Client: The target is a DUF3247 family protein from Gammaproteobacteria: MSRIAPRIHTDPAQIARLEALLPQLDGETQVELILHDGRRLLGTVAVRPTVQQYRNVAGDEGSNGQLRVDDYDTPVQQHHVWLDEIASIRRLPPRV

The starting binder is a nanobody, numbered sequentially along its chain: EVQLVESGGGLVQAGGSLRLSCVASGILFSTAVLAWYRQPPGNERDWVATIEDDYPYYADSVKGRFTVSRDNAKNTLYLQMNSLEPEDTATYYCWDIRQEIWGQGTLVTVSS

In silico complex, binder last:
């Protein structure tokens, strides 16, 4: 697939780290994400992401994944996050 | 007991360099996600850099001038600051993302 990502990963340890995030990101799970750049996002995972093959702008191939999160307070607002941006995931209690 | 202790701050002239250290205790350092923040006088804390699994991330304002690194054997996080500018004047803090713990800070003053 001819997909473009801003960053791609080829190191097996990094790929394993990306894959280790996936069980925490099942669809409809409510999460707090803290990104490496300090952004904090609260929201609901739209669909469980996958680690897939991408190309960067230089044409190199490697792994990454896309995560879509519907904003916690304004669910029609969607956030798109690359898996390699995620520093921390915390699951939130379900809303009743 | 988790502790983060920053050191290495001081007065430096513009264009100079300084190396900050953050010594951690009470955490599993090799798996920690650690960050540097800074608080300029009278302002909020700003993100500077993060390191996870030896992969560094930088704020645009410091990219190319600052280098974050870690020494797992010494439980120490480093920030090498080069080409310092007066706008870099701040108290610098280390932060453990998973423990949500701040250090006490180390003051860096850059004079023109």
């Amino acid at each position: 697939m001819s997909r473009i990502a801003p960053r791609i990963h080829t190191d097996p340890a990094q790929i394993a780290r990306l894959e280790a995030l996936l069980p925490q990101l099942d669809g409809e799970t409510q999460v707090e994400l803290i990104l490496h750049d300090g952004r904090r996002l609260l929201g609901t995972v739209a669909v469980r992401p996958t680690v897939q093959q991408y190309r960067n702008v230089a044409g190199d191939e490697g792994s990454n994944g896309q995560l879509r999160v519907d904003d916690y307070d304004t669910p029609v607002q969607q956030h798109h996050v690359w898996l390699d941006e995620i520093a921390s995931i915390r699951r939130l209690p379900p809303r009743v | 007991e988790v502790q983060l202790v920053e050191s290495g701050g001081g007065l430096v002239q513009a264009g100079g360099s300084l190396r900050l250290s953050c010594v951690a205790s009470g955490i599993l350092f090799s798996t920690a996600v650690l960050a540097w923040y800074r608080q300029p006088p009278g302002n909020e804390r700003d993100w500077v850099a993060t390191i996870e699994d030896d992969y560094p991330y930088y704020a645009d304002s410091v990219k190319g001038r600052f280098t974050v690194s870690r020494d797992n054997a010494k439980n120490t996080l480093y920030l090498q600051m080069n080409s310092l500018e007066p706008e870099d004047t701040a108290t610098y803090y280390c932060w453990d993302i998973r423990q949500e713990i701040w250090g006490q800070g180390t003051l860096v003053t850059v004079s023109s």

Consultant: Every structure and outcome here is computed, and none is measured.

Client: Binder V33 in CDR1 grazes target H36 and A87. Y55 in CDR2 hydrogen-bonds to target D11 and rests against Q14, while E100 in CDR3 sits near the target's like-charged E32. Could V33I+Y55F+E100Q cost the binder some grip?

Consultant: No, the predicted grip stays about the same, so the starting design remains the reference. I33 packs against target A87, F55 keeps Q14 without the hydrogen bond, and Q100 brushes I34. Small gains and losses may cancel.

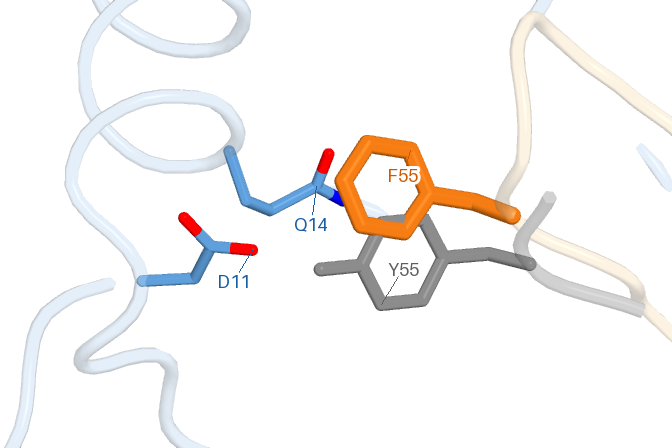
Y55F beside target D11 and Q14, with the old side chain gray, the new one orange and target residues blue. Dashes in these pictures mark polar contacts in a single prediction; only those that persist from model to model count as bonds in the text.

Client: Binder I97 in CDR3 leans on target I34. Is Y55F+I97L a poorer binder than the reference?

Consultant: No, it is predicted to be roughly equivalent and is not kept. L97 still meets target I34, and F55 touches A13 and Q14. The tyrosine's hydroxyl seems dispensable.

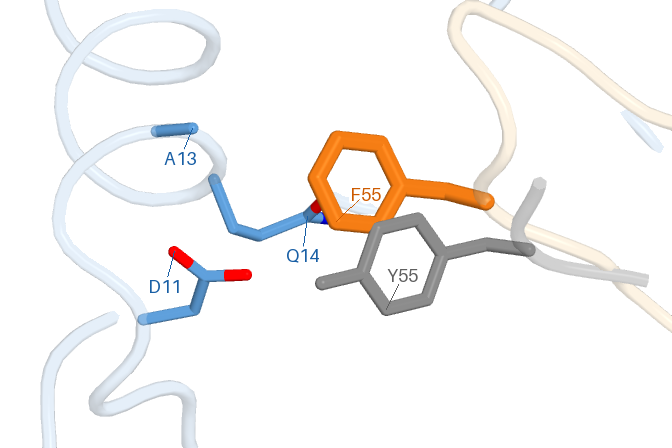
Y55F with target D11, A13 and Q14.

Client: Would V33I+E100D, enlarging the side chain by target A87 and shortening the acid near E32, be a step backward?

Consultant: No, in the predictions it is more like standing still, and the reference stays. I33 packs against target A87, D100 has no lasting contact, and binder W95 reaches G38, apparently without net benefit.

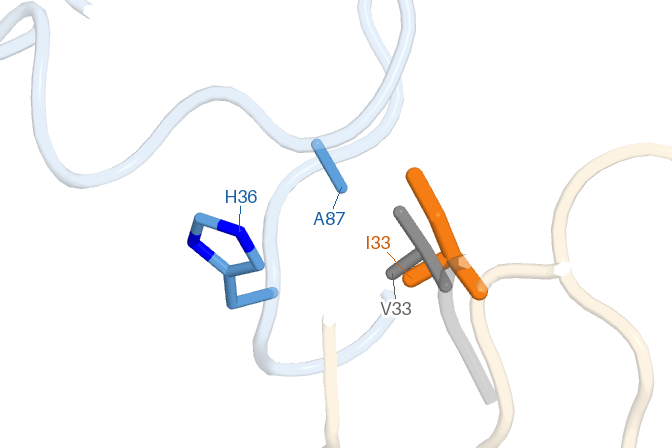
V33I with target H36 and A87.

Client: Binder Y57 in CDR2 lies against target H36. Could changing it along with V33 and Y55, in V33Y+Y55H+Y57F, weaken the grip?

Consultant: Yes, the predicted grip loosens sharply, and no reliable binding pose emerges. Tyrosine may be too bulky at 33, but the three mutations cannot be separated.

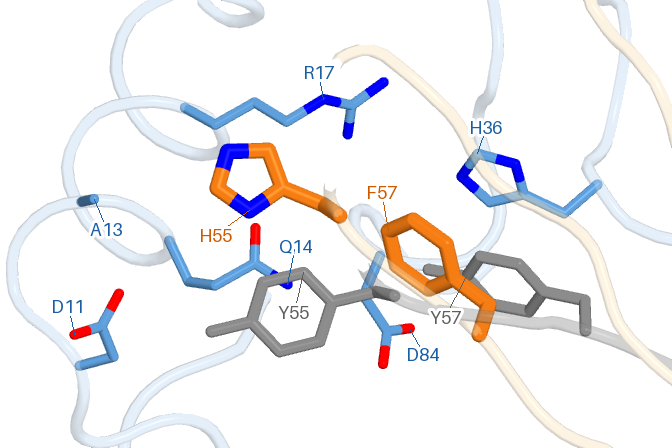
Y57F and Y55H amid target D11, Q14, H36 and D84.

Client: Binder E52 in CDR2 forms a salt bridge with target R17 and a hydrogen bond to H36. Is E52Q+Y55T+I97V a poorer binder than the reference?

Consultant: Yes, it is predicted to be poorer, with its placement uncertain. Losing the charge could matter, as could shrinking the side chains that cover target Q14 and I34.

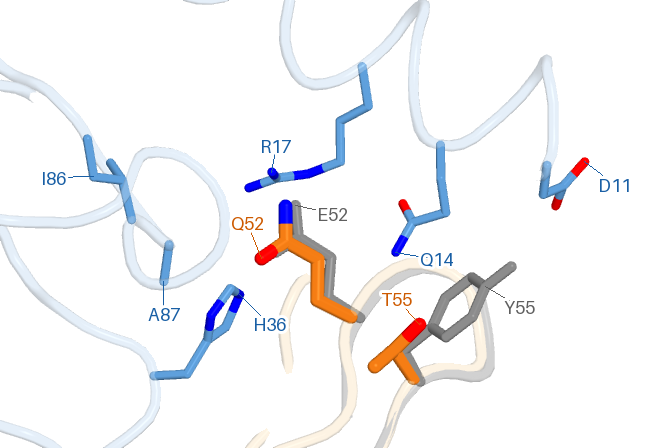
E52Q and Y55T, overlaid on the reference pose, with target D11, Q14, R17 and H36.

Client: Would Y55L+Y57T+E100Q, replacing the tyrosines against target Q14 and H36 and the acid near E32, set the binder back?

Consultant: Yes, predicted binding worsens, and the pose is unresolved. E100Q has already appeared in a harmless combination, so I suspect the loss of one or both rings.

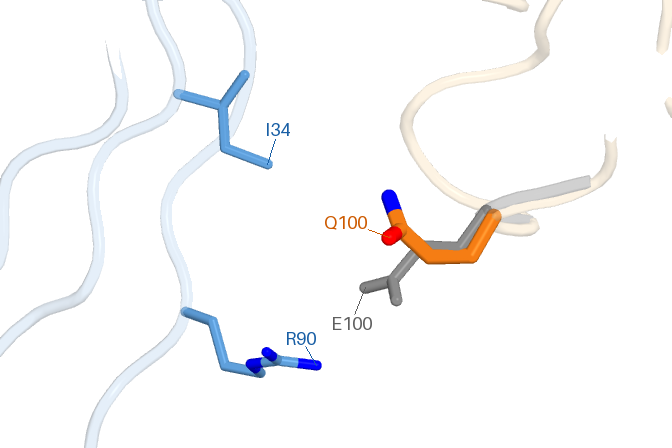
E100Q, overlaid on the reference pose, with target I34 and R90.

Client: Binder D53 in CDR2 only skims target R17. Could V33R+D53S+Y57S, which also alters the residues by A87 and H36, cost some grip?

Consultant: Yes, the modelled grip is much looser, with no dependable pose. Arginine may fit badly beside the small, nonpolar target A87, and serine cannot cover H36 as a ring does.

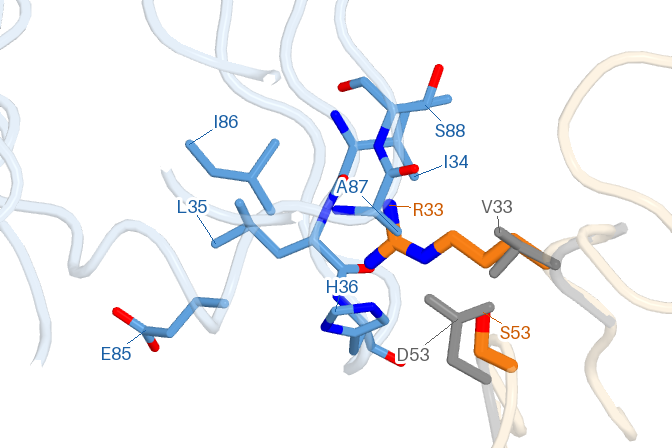
V33R and D53S, overlaid on the reference pose, with target I34, H36 and A87.

Client: Binder T50 in CDR2 packs against target H36 and hydrogen-bonds to its backbone. Is T50G+Y57F a poorer binder than the reference?

Consultant: Yes, far poorer by prediction, and it finds no convincing placement. Glycine has no side chain and phenylalanine no hydroxyl, so the pair plausibly undermines the hold around target H36.

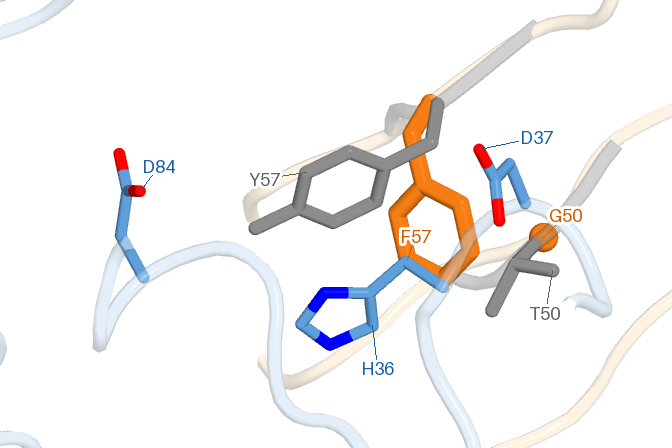
Y57F and T50G, overlaid on the reference pose, with target H36, D37 and D84.

Client: Would Y55L+I97S, at the contacts with target D11, Q14 and I34, be a step backward?

Consultant: Yes, computed binding worsens greatly, leaving no trustworthy pose. With Y55F+I97L tolerated, this suggests a need for a ring at 55, a nonpolar side chain at 97, or both.

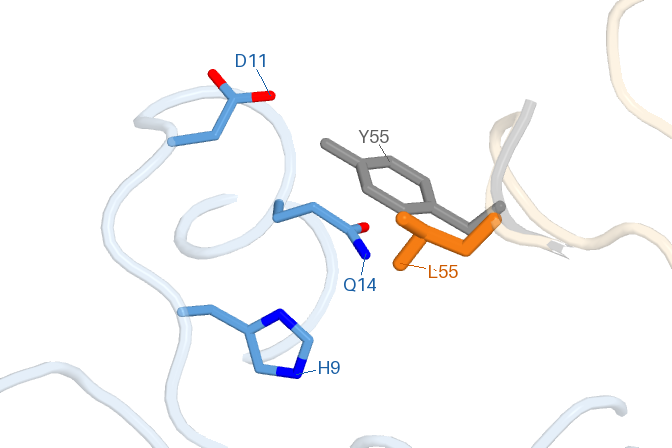
Y55L, overlaid on the reference pose, with target H9, D11 and Q14.

Client: Could D53E+Y55S+I97F, changing the residues next to target R17, Q14 and I34, loosen the grip?

Consultant: Yes, the predicted loss is large, and the pose is in doubt. Serine removes the ring at 55, and phenylalanine may crowd target I34. The starting design is still the reference.

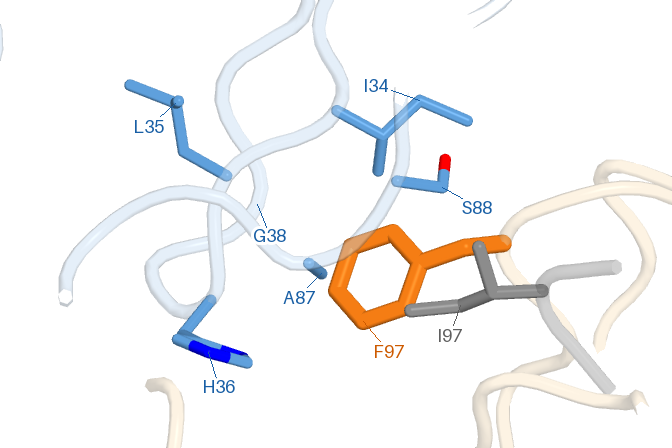
I97F with target I34, H36 and A87.

Client: V33I+E52N+Y55F revisits the positions by target A87 and Q14 and replaces the acid paired with R17. Is it a poorer binder than the reference?

Consultant: No, it is predicted to be better and becomes the reference. N52 gives up the salt bridge but packs against target H36 and hydrogen-bonds to it. I33 meets A87, and F55 lies against D11 and Q14. Earlier variants with V33I and Y55F made no headway, which points toward the short, neutral asparagine without isolating it.

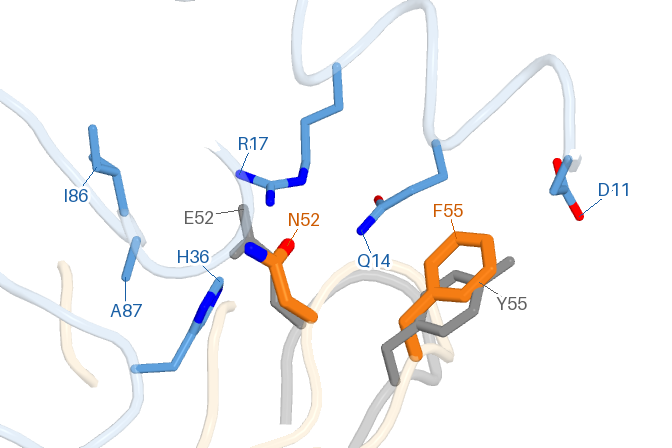
E52N and Y55F with target D11, Q14, R17 and H36.

Client: With those contacts at 52 and 55, and binder I97 now just grazing target I34 and A87, would N52Y+F55Y+I97W be a step backward?

Consultant: Yes, predicted binding falls steeply, with no settled pose. Tyrosine at 55 is accommodated in the starting design, so excess bulk at 52 or 97 is the likelier cause.

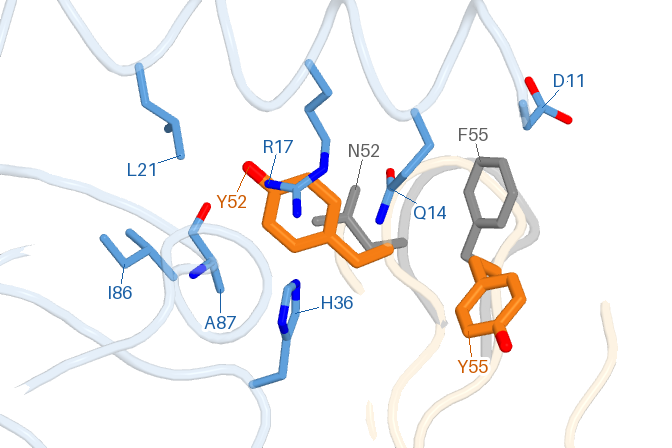
N52Y and F55Y, overlaid on the reference pose, with target D11, Q14, R17 and H36.

Client: In the reference, binder D53 skims target R17 and E100 skims R90. Could D53G+E100Q cost some grip?

Consultant: No, the predicted grip tightens, and this becomes the reference. Neither new residue keeps a steady hold on the target, so contacts do not explain the gain. Reduced negative charge or a more flexible CDR2 might contribute.

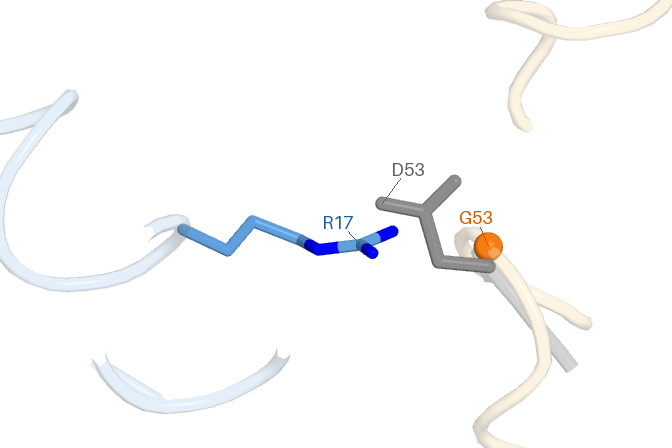
D53G with target R17.

Client: Binder N52 now touches target R17 as well as H36, I97 packs against I34 and A87, and Q100 has no regular partner. Is N52E+I97L+Q100G a poorer binder than the reference?

Consultant: Yes, it is predicted to be much poorer. E52 restores the salt bridge to target R17 and keeps the hydrogen bond to H36, but no longer packs against that histidine. L97 keeps I34 but loses A87, and G100 stays out of contact. The lost packing may outweigh the salt bridge, though the glycine could also unsettle CDR3.

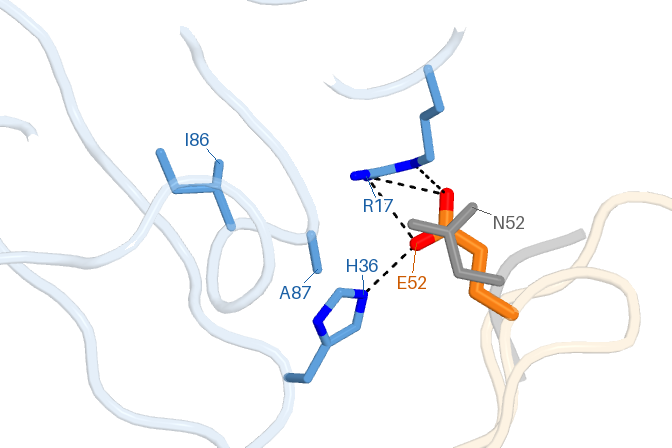
N52E with target R17, H36, I86 and A87.

Client: Binder D54 and P56 in CDR2 and R98 in CDR3 make no lasting target contact. Would D54T+P56G+R98L be a step backward?

Consultant: No, it is a predicted step forward and the new reference. T54 brushes target D11 and Q14, L98 brushes A87 and S88, and G56 has no steady partner. Nearby, N52 gains a backbone hydrogen bond with target Q14, F55 leaves D11 and Q14 for H9, and Y57 reaches R7. Replacing the rigid proline may let CDR2 resettle, but no single mutation can take the credit.

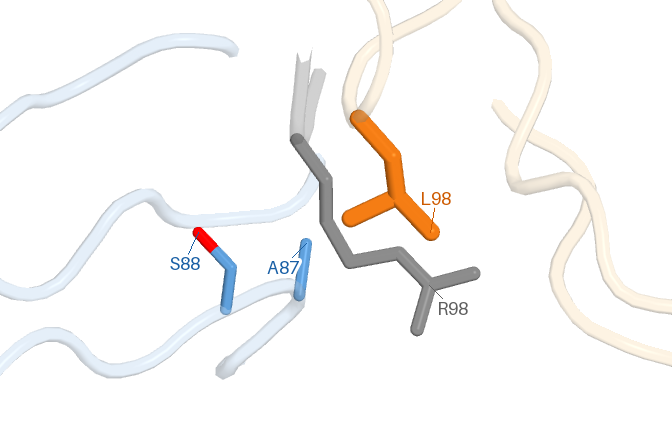
R98L with target A87 and S88.

Client: Binder Y57 now packs against target R7, H36 and D84 and hydrogen-bonds to the D84 backbone. N52 engages Q14, R17 and H36, and L98 lightly touches A87 and S88. Could N52K+Y57F+L98Y cost some grip?

Consultant: Yes, the modelled grip loosens greatly, and no pose is reliable. Lysine would put positive charge beside target R17, while phenylalanine lacks the hydroxyl that probably bonds to D84. The reference stays.

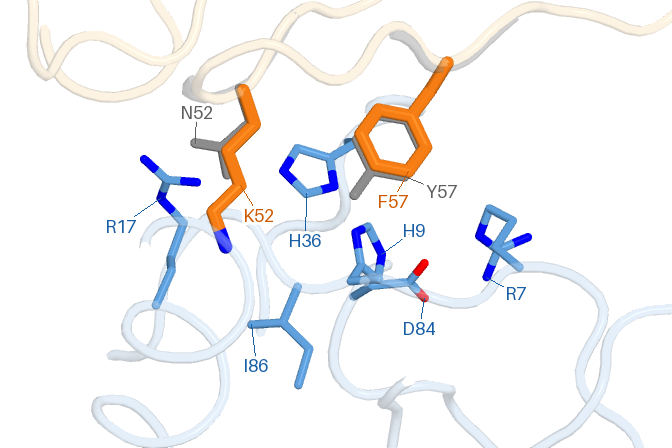
Y57F and N52K, overlaid on the reference pose, with target R7, R17, H36 and D84.

Client: Which design comes out best overall?

Consultant: The one carrying V33I+E52N+D53G+D54T+Y55F+P56G+R98L+E100Q. It is predicted to bind far better than the starting design, with moderate confidence in its interface: EVQLVESGGGLVQAGGSLRLSCVASGILFSTAILAWYRQPPGNERDWVATINGTFGYYADSVKGRFTVSRDNAKNTLYLQMNSLEPEDTATYYCWDILQQIWGQGTLVTVSS

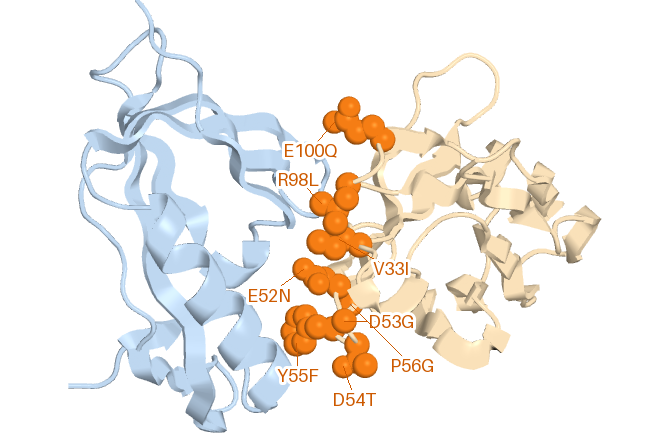
The final complex, with the target pale blue, the binder pale orange and side chains that differ from the start as orange spheres.

Client: What does this target want from a binder?

Consultant: The predictions favor a close fit around target H36. Binder W47 in the framework and T50 pack against it and hydrogen-bond to its backbone, with W47 also covering D37. At 52 they favor a short, neutral polar residue, asparagine, engaging target H36, R17 and Q14. At 57 they favor tyrosine, spanning target R7, H36 and D84. Every variant replacing it fares worse, though always with other mutations present.

Binder position 55 appears to suit a six-membered aromatic ring, which ends up against target R7 and H9. Positions 33 and 97 suit medium-sized aliphatic side chains, such as isoleucine, beside target A87. The favored combinations also have glycine at 53 and 56 and uncharged residues at 54, 98 and 100.

The predictions argue against bulky aromatics at 33, 52 or 97, positive charge at 33 or 52, removing the side chain at 50, and small polar residues at 55, 57 or 97, although each warning rests on combined mutations. They give no reason to pursue the salt bridge to target R17 at the expense of packing around H36.